# Substitutions in an antibody Fv against a halobacterial HEAT repeat protein

The target is a HEAT repeat domain-containing protein from Halobacteria, or possibly one domain of it: MSSPRSLFRTVVNKNAPHETRKAAIGELAEIDATTQLRVIVVADGLTGSVRRNALNALGRCRATRELGALVDDASLPTALRERADQLR

The starting binder is an antibody Fv: VH: EVQLVESGGGLVQPGRSLRLSCTASGFTFSDYDMDWVRQAPGKGLEWVAEILNKAKFYHTEYAESVKGRFTISRDDSKSIVYLQMNSLRTEDTALYYCTRDFDADFAGSEYDAMDVWGKGTTVTVSS VL: DIQMTQSPSSVSASVGDRVTITCRASQSISTWLNWYQQKPGKAPKLLIYKASTLHSGVPSRFSGSGSGTDFTLTISSLQPEDFASYFCQQHYDTPLTFGGGTKVEME

Co-folded model of the target and the binder:
Amino acid sequence: MSSPRSLFRTVVNKNAPHETRKAAIGELAEIDATTQLRVIVVADGLTGSVRRNALNALGRCRATRELGALVDDASLPTALRERADQLR
Amino acid sequence: EVQLVESGGGLVQPGRSLRLSCTASGFTFSDYDMDWVRQAPGKGLEWVAEILNKAKFYHTEYAESVKGRFTISRDDSKSIVYLQMNSLRTEDTALYYCTRDFDADFAGSEYDAMDVWGKGTTVTVSS
Amino acid sequence: DIQMTQSPSSVSASVGDRVTITCRASQSISTWLNWYQQKPGKAPKLLIYKASTLHSGVPSRFSGSGSGTDFTLTISSLQPEDFASYFCQQHYDTPLTFGGGTKVEME
Repeated sequence: MSSPRSLFRTVVNKNAPHETRKAAIGELAEIDATTQLRVIVVADGLTGSVRRNALNALGRCRATRELGALVDDASLPTALRERADQLR
Repeated sequence: EVQLVESGGGLVQPGRSLRLSCTASGFTFSDYDMDWVRQAPGKGLEWVAEILNKAKFYHTEYAESVKGRFTISRDDSKSIVYLQMNSLRTEDTALYYCTRDFDADFAGSEYDAMDVWGKGTTVTVSS
Repeated sequence: DIQMTQSPSSVSASVGDRVTITCRASQSISTWLNWYQQKPGKAPKLLIYKASTLHSGVPSRFSGSGSGTDFTLTISSLQPEDFASYFCQQHYDTPLTFGGGTKVEME
């Protein structure tokens, strides 16, 4: 069974294959690793695709507290904040 | 021969700052995640901070006890990890070790462990 | 945060004894547990990773077992060079945390 730390490190690794990174986001959601998913959403060094995938995964976890924090995060692009609001 | 050598320790007063350095040799430094671990005299081990490699955007994590006061950083061109320690307290007194994480990418495994340790550098915070 | 509780804190033993050290996690960490050995005045060294896999060069008298919350390090026949402190460490999530250590000393 993969760990939240190991999955997180896979997601942020730009040298990992895109499908591997996407699968790791799905696994984070399956284990309810909402703290890690939120960190991925706020990481402005990651691609928009990865950040959006992590945000959608938070929605699947029904992570209302984490999504609410993202809505209130003035440093996030408006599109991500609006999406977080839709998912909560 | 893989080596990590810490330096920069010393005796300082509470509230002061100190910067530790860890010089790596014998391996491709830029491929590895790095940590600092400390050990107070006669006590156990306490993880302090980690910094991931360039491919992982140099992501950092800190123990709650040092968050906001300590900053881990690295210079891949010099193969050095730093620990900037601000607002030092007496409870920061310890032997500070630099460690290398055994990386999943290295062995195709997603598991890691601290497989190389330096000899440590001593920090004493005392009035 | 995941607390690691290690027991006993110390054990007195003789060469040839079987020594067992336990480590308990405050939540399931699957098999994401490492064991380290530390001799006085020396840096720790990795013994076992992934709960049961011996690191390169570690004698076969060392073994690790466990999954979830309960883990065991066993030294099947203690040798003179095994008198040291032993630490477990979880690598499941940050902050990384160590057990309090077990000192194995000569009786």

Binder residues carry H: or L: for the heavy or light chain, and target residues have no prefix. Numbering runs sequentially along each chain, without an antibody scheme. Nothing here is measured: all structures and outcomes are computed predictions.

The site centres on a helix bearing P4, R5, S6, F8, R9 and V12. Its arginines face the acidic H:D33, H:E50, H:D101 and H:D112. The light chain covers the target's N-terminus and reaches Q36, while CDR-H2 meets loop residues N13, K14, G45 and L46. Each mutant is compared with the parent sequence, meaning the best design so far.

## L:Y92->I

With L:Y92->I, predicted binding deteriorates sharply relative to the parent sequence. The tyrosine, in CDR-L3, rests against S3 and P4 and makes a main-chain hydrogen bond with R5. The mutant cannot be placed reliably on the target, so there are no new contacts to read. A short, branched side chain may be a poor replacement for a ring lying against proline.

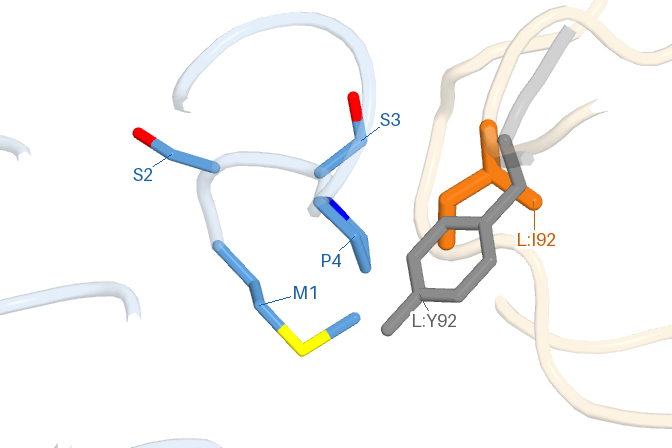
L:Y92->I beside M1, S2, S3 and P4, with the old side chain gray, the new one orange and target residues blue. Only one of the repeated predictions is pictured each time, with dashes for its possible hydrogen bonds; the text goes by what most predictions agree on, which may be fewer bonds.

## L:W32->I

As far as predicted binding goes, L:W32->I is neutral. The CDR-L1 tryptophan covers S2, S3 and S6 and hydrogen-bonds to the M1 backbone, whereas isoleucine touches only S3. The indole's broader coverage apparently brings little net benefit. The parent sequence stays.

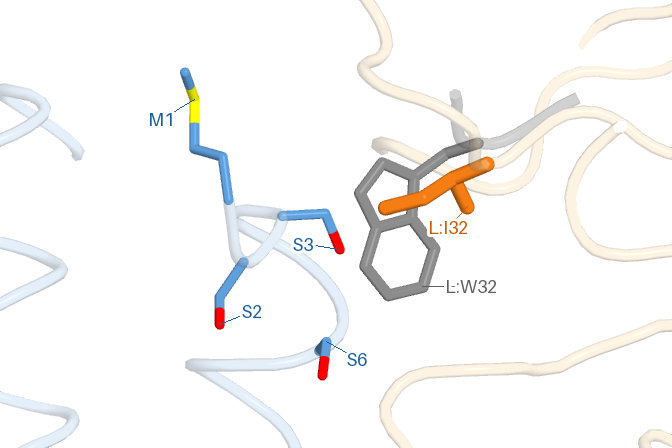
L:W32->I with target residues M1, S2, S3 and S6.

## H:D33->Y

Carrying H:D33->Y, the Fv is predicted to bind far more weakly. The CDR-H1 aspartate lies against R9 in a salt bridge, and the mutant yields no trustworthy arrangement of the complex. Lost charge, added bulk or both could be responsible.

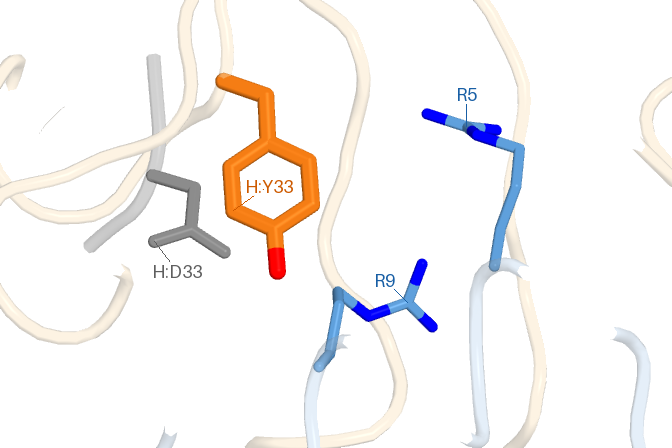
H:D33->Y with target arginines R5 and R9.

## L:L96->Y

Modelled with the target, the L:L96->Y mutant seems no different as a binder. The CDR-L3 leucine sits against R5. Tyrosine preserves that contact and adds a hydrogen bond to it, while H:S109 gains a backbone hydrogen bond with S6. Such bonds may only repay the cost of taking polar groups out of water. Leucine stays.

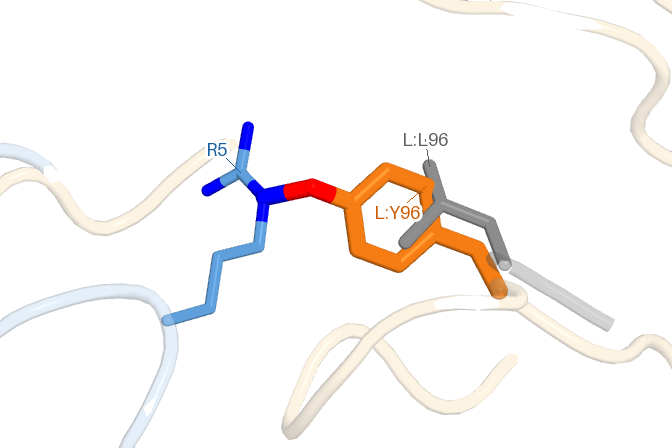
L:L96->Y beside target residue R5.

## H:K56->E

With H:K56->E, predicted binding is essentially unchanged. The CDR-H2 lysine contacts R9, V12 and N13, putting its positive charge near the arginine's. Glutamate forms a salt bridge with R9 and still touches V12 and N13.

However, R9 loses its bridge to H:D101 and its contact with H:L52. In the light chain, L:H91 replaces L:L96 against R5, and L:D93 meets P4. The arginine may simply be trading acidic partners, and the substitution is not kept.

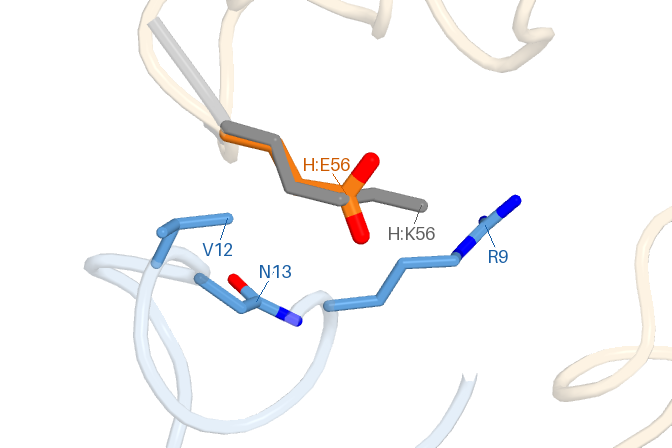
H:K56->E among target residues R9, V12 and N13.

## L:W32->Y

For binding the target, L:W32->Y is predicted to be beneficial. Tyrosine gives up tryptophan's contact with S6 but still lies against S2 and S3, and it hydrogen-bonds to the backbone of S3 as well as M1. Elsewhere, L:H91 gains a backbone hydrogen bond with R5 and L:D93 meets P4, while R9 loses H:L52 and H:D101.

Since isoleucine is neutral here, a smaller side chain alone seems insufficient. A ring with a hydroxyl plausibly suits the exposed N-terminal backbone. This mutant becomes the parent sequence.

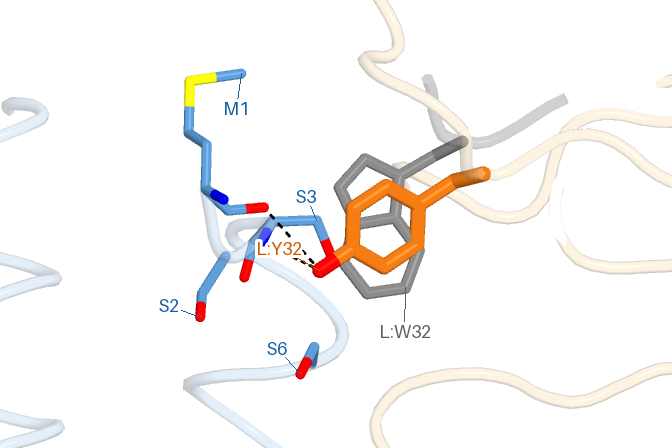
L:W32->Y alongside target residues M1, S2, S3 and S6.

## H:K56->R

Carrying H:K56->R, the Fv is expected to bind much like the parent sequence. Arginine keeps lysine's contacts with V12 and N13, and also leans on R9 and hydrogen-bonds to its backbone. The like charges remain close, and the added contacts bring no evident advantage. Lysine stays.

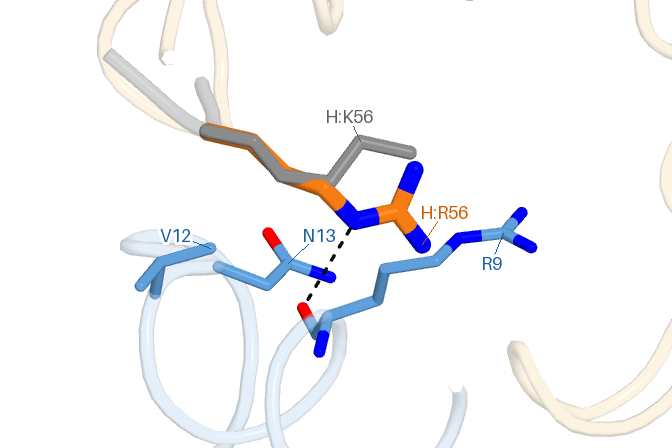
H:K56->R with target residues R9, V12 and N13.

## H:F57->I

In the modelled complex, the H:F57->I mutant appears to be a stronger binder. This CDR-H2 phenylalanine lies against V12, K14, G45 and L46. Isoleucine retains all but K14, and H:L52 returns to R9. A compact aliphatic group may fit better against V12 and L46, though the contacts alone do not establish why. The substitution joins L:Y32 in the parent sequence.

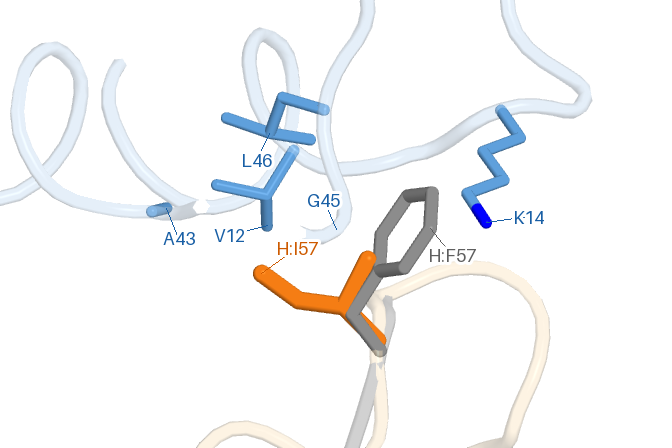
H:F57->I among target residues V12, K14, A43, G45 and L46.

## L:H91->M

With L:H91->M, computed binding stays about level. The CDR-L3 histidine has a backbone hydrogen bond with R5, whereas methionine only grazes S3 and R5. That bond therefore looks dispensable, but with nothing gained the parent sequence stands.

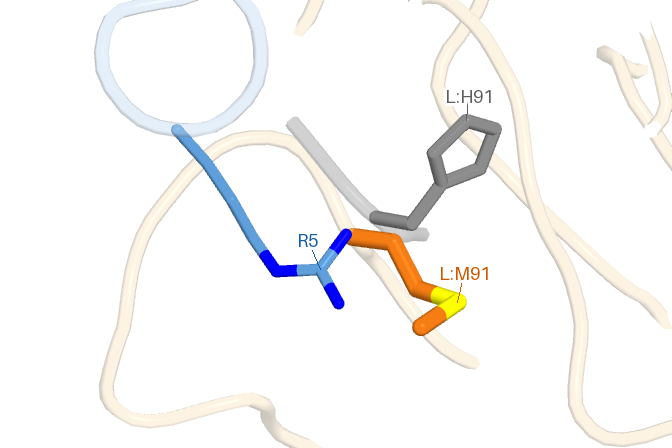
L:H91->M near target residue R5.

## L:P95->K

In terms of predicted binding, L:P95->K is beneficial. Neither proline nor lysine makes a persistent target contact from this CDR-L3 position. Its neighbour L:T94, however, now settles against R5 and F8 and forms a backbone hydrogen bond with R5. Meanwhile, the backbone hydrogen bonds of L:H91 with R5 and L:Y92 with S3 disappear, as does the contact of L:D93 with P4.

The effect is probably indirect: removing proline's constraint may let the loop resettle. Whether lysine itself matters is untested. The substitution is carried forward.

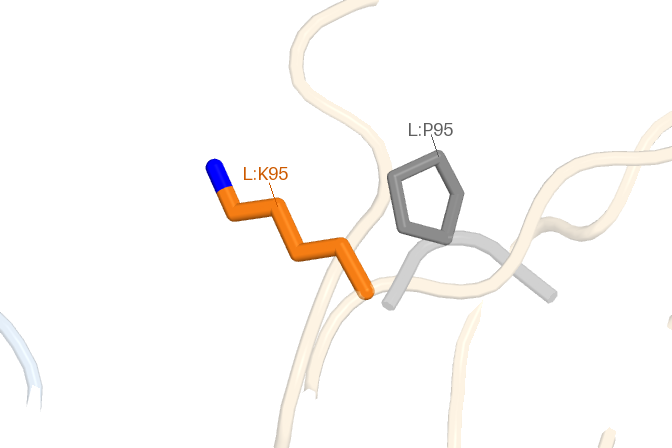
L:P95->K, with no target residue near enough to be drawn.

## L:D93->R

Carrying L:D93->R, the Fv is predicted to bind more weakly than the parent sequence. The CDR-L3 aspartate hydrogen-bonds to Q36, while arginine merely brushes P4, R5 and Q36. Losing that bond and bringing positive charge near R5 could both contribute.

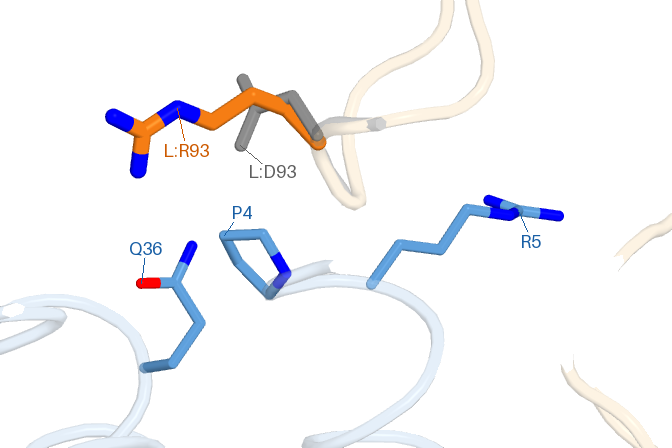
L:D93->R with target residues P4, R5 and Q36.

## H:H59->F

Modelled in the complex, the H:H59->F mutant seems to bind about as well as the parent sequence. Either ring rests on F8 from CDR-H2, and phenylalanine also reaches V39. But H:L52 parts from R9 and H:I57 from V12, perhaps cancelling the gain. Histidine stays.

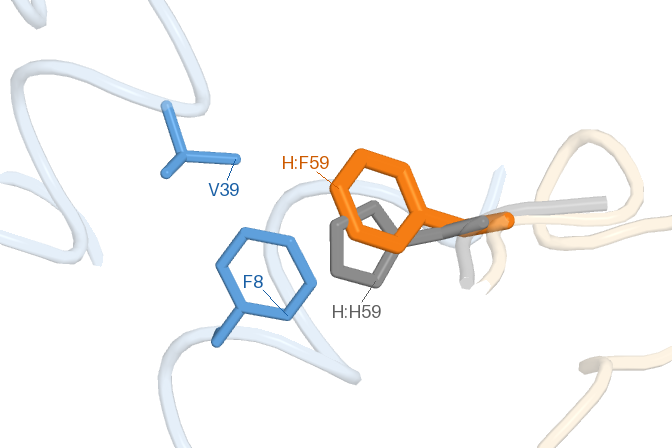
H:H59->F beside target residues F8 and V39.

## H:K56->Q

With H:K56->Q, predicted binding deteriorates. Glutamine removes the positive charge near R9, hydrogen-bonds to that residue's backbone and preserves the contacts with V12 and N13. These changes do not explain the loss. Nor does a simple charge preference, since glutamate and arginine are both tolerated in earlier parent sequences.

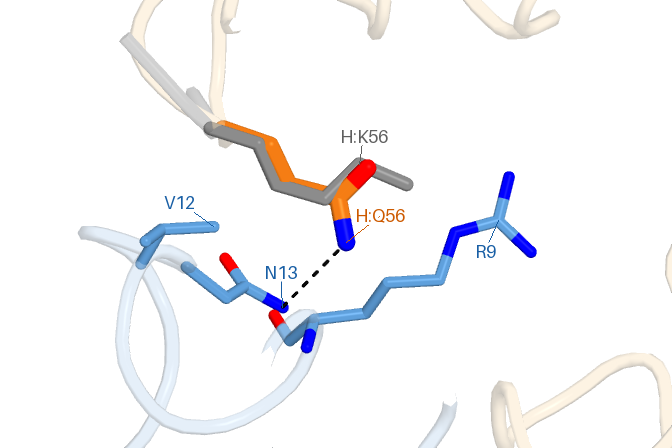
H:K56->Q alongside target residues R9, V12 and N13.

## H:E110->D

As far as computed binding goes, H:E110->D is neutral. In the current parent sequence, this CDR-H3 glutamate only skims S2 and S6. Aspartate sits against S6 and hydrogen-bonds to it, but that bond may be worth little more than one to water. The substitution is not kept.

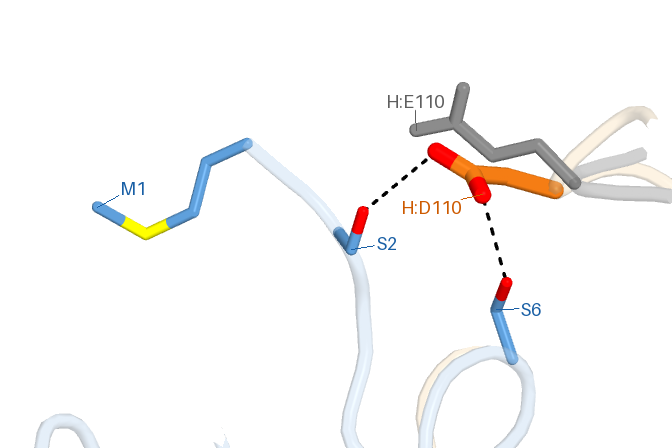
H:E110->D with target residues M1, S2 and S6.

## L:Y92->E

Carrying L:Y92->E, the Fv is expected to be a far weaker binder. Like tyrosine, glutamate touches S3 and P4 and keeps the main-chain bond with R5, so the partners alone do not explain the drop. A carboxylate is probably costly to desolvate against proline, and it offers no aromatic face.

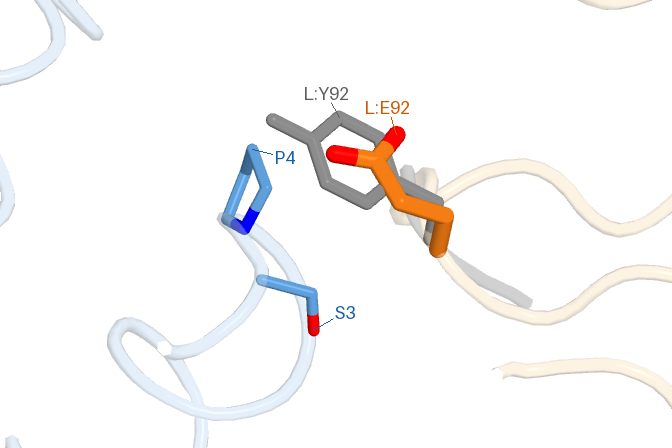
L:Y92->E beside target residues S3 and P4.

## H:D112->E

The modelled H:D112->E mutant appears to be a weaker binder. Either acid forms salt bridges from CDR-H3 to R5 and R9, and glutamate also presses against R9. H:E110 gains contact with S6, but L:D93 loses its hydrogen bond to Q36 and L:T94 its backbone bond with R5. The extra methylene may shift the target enough to loosen CDR-L3.

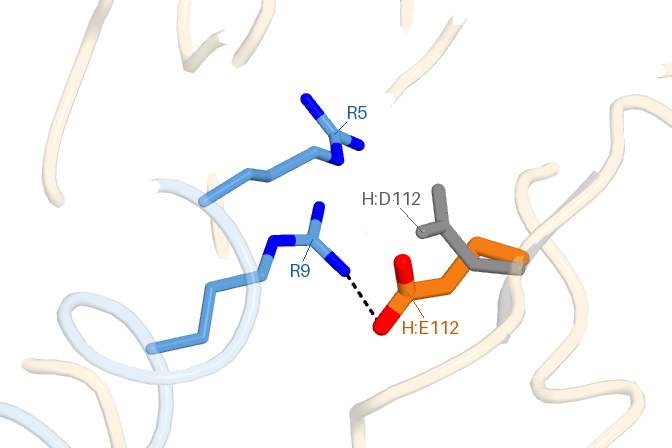
H:D112->E with target arginines R5 and R9.

## L:Y92->D

With L:Y92->D, predicted binding falls steeply. Aspartate retains the main-chain bond with R5 but loses tyrosine's packing against S3 and P4, and the backbone bond between L:T94 and R5 also goes. Together with isoleucine and glutamate, this suggests that the tyrosine side chain supplies something the main-chain bond cannot replace.

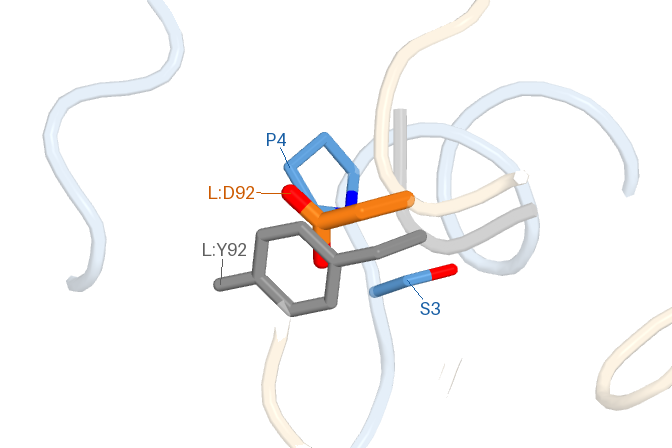
L:Y92->D near target residues S3 and P4.

## The resulting design and the target's preferences

The best design combines L:W32->Y, H:F57->I and L:P95->K. It has a confidently modelled interface and is predicted to bind far better than the starting Fv.

Its sequence is: VH: EVQLVESGGGLVQPGRSLRLSCTASGFTFSDYDMDWVRQAPGKGLEWVAEILNKAKIYHTEYAESVKGRFTISRDDSKSIVYLQMNSLRTEDTALYYCTRDFDADFAGSEYDAMDVWGKGTTVTVSS VL: DIQMTQSPSSVSASVGDRVTITCRASQSISTYLNWYQQKPGKAPKLLIYKASTLHSGVPSRFSGSGSGTDFTLTISSLQPEDFASYFCQQHYDTKLTFGGGTKVEME

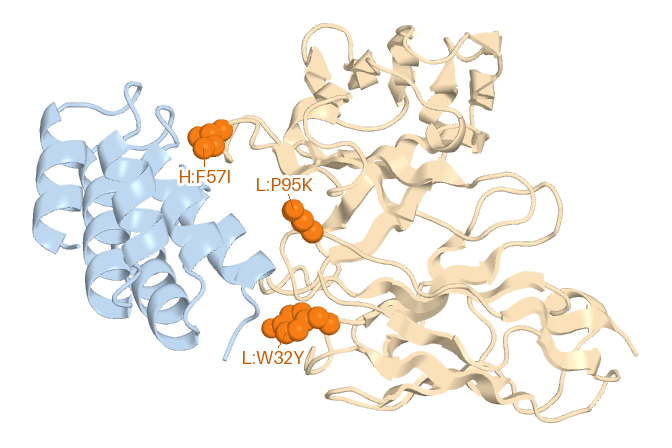
The whole final complex, with the target pale blue, the binder pale orange and side chains that differ from the start as orange spheres.

The predictions favor an acidic cluster around R5 and R9, supplied by H:D33, H:E50, H:D101 and H:D112. Reach seems to matter as well as charge, with aspartate preferred to glutamate at H:112. At the target's N-terminus they favor tyrosines, L:Y92 against S3 and P4 and L:Y32 bonding to exposed backbone. They also favor a compact hydrophobic residue at H:57 against V12 and L46, aspartate at L:93 for Q36, and lysine over proline at L:95, with L:T94 lying against R5 and F8.

The changes to avoid, on these predictions, are an acid or isoleucine at L:92 and tyrosine at H:33, followed by arginine at L:93, a longer acid at H:112 and glutamine at H:56. The substitutions tried at L:91, L:96, H:59 and H:110 are tolerated without benefit, even where they add a contact. The predictions reward a snug fit around the target's helix and its flanking loops, with the short acids and L:Y92 left in place.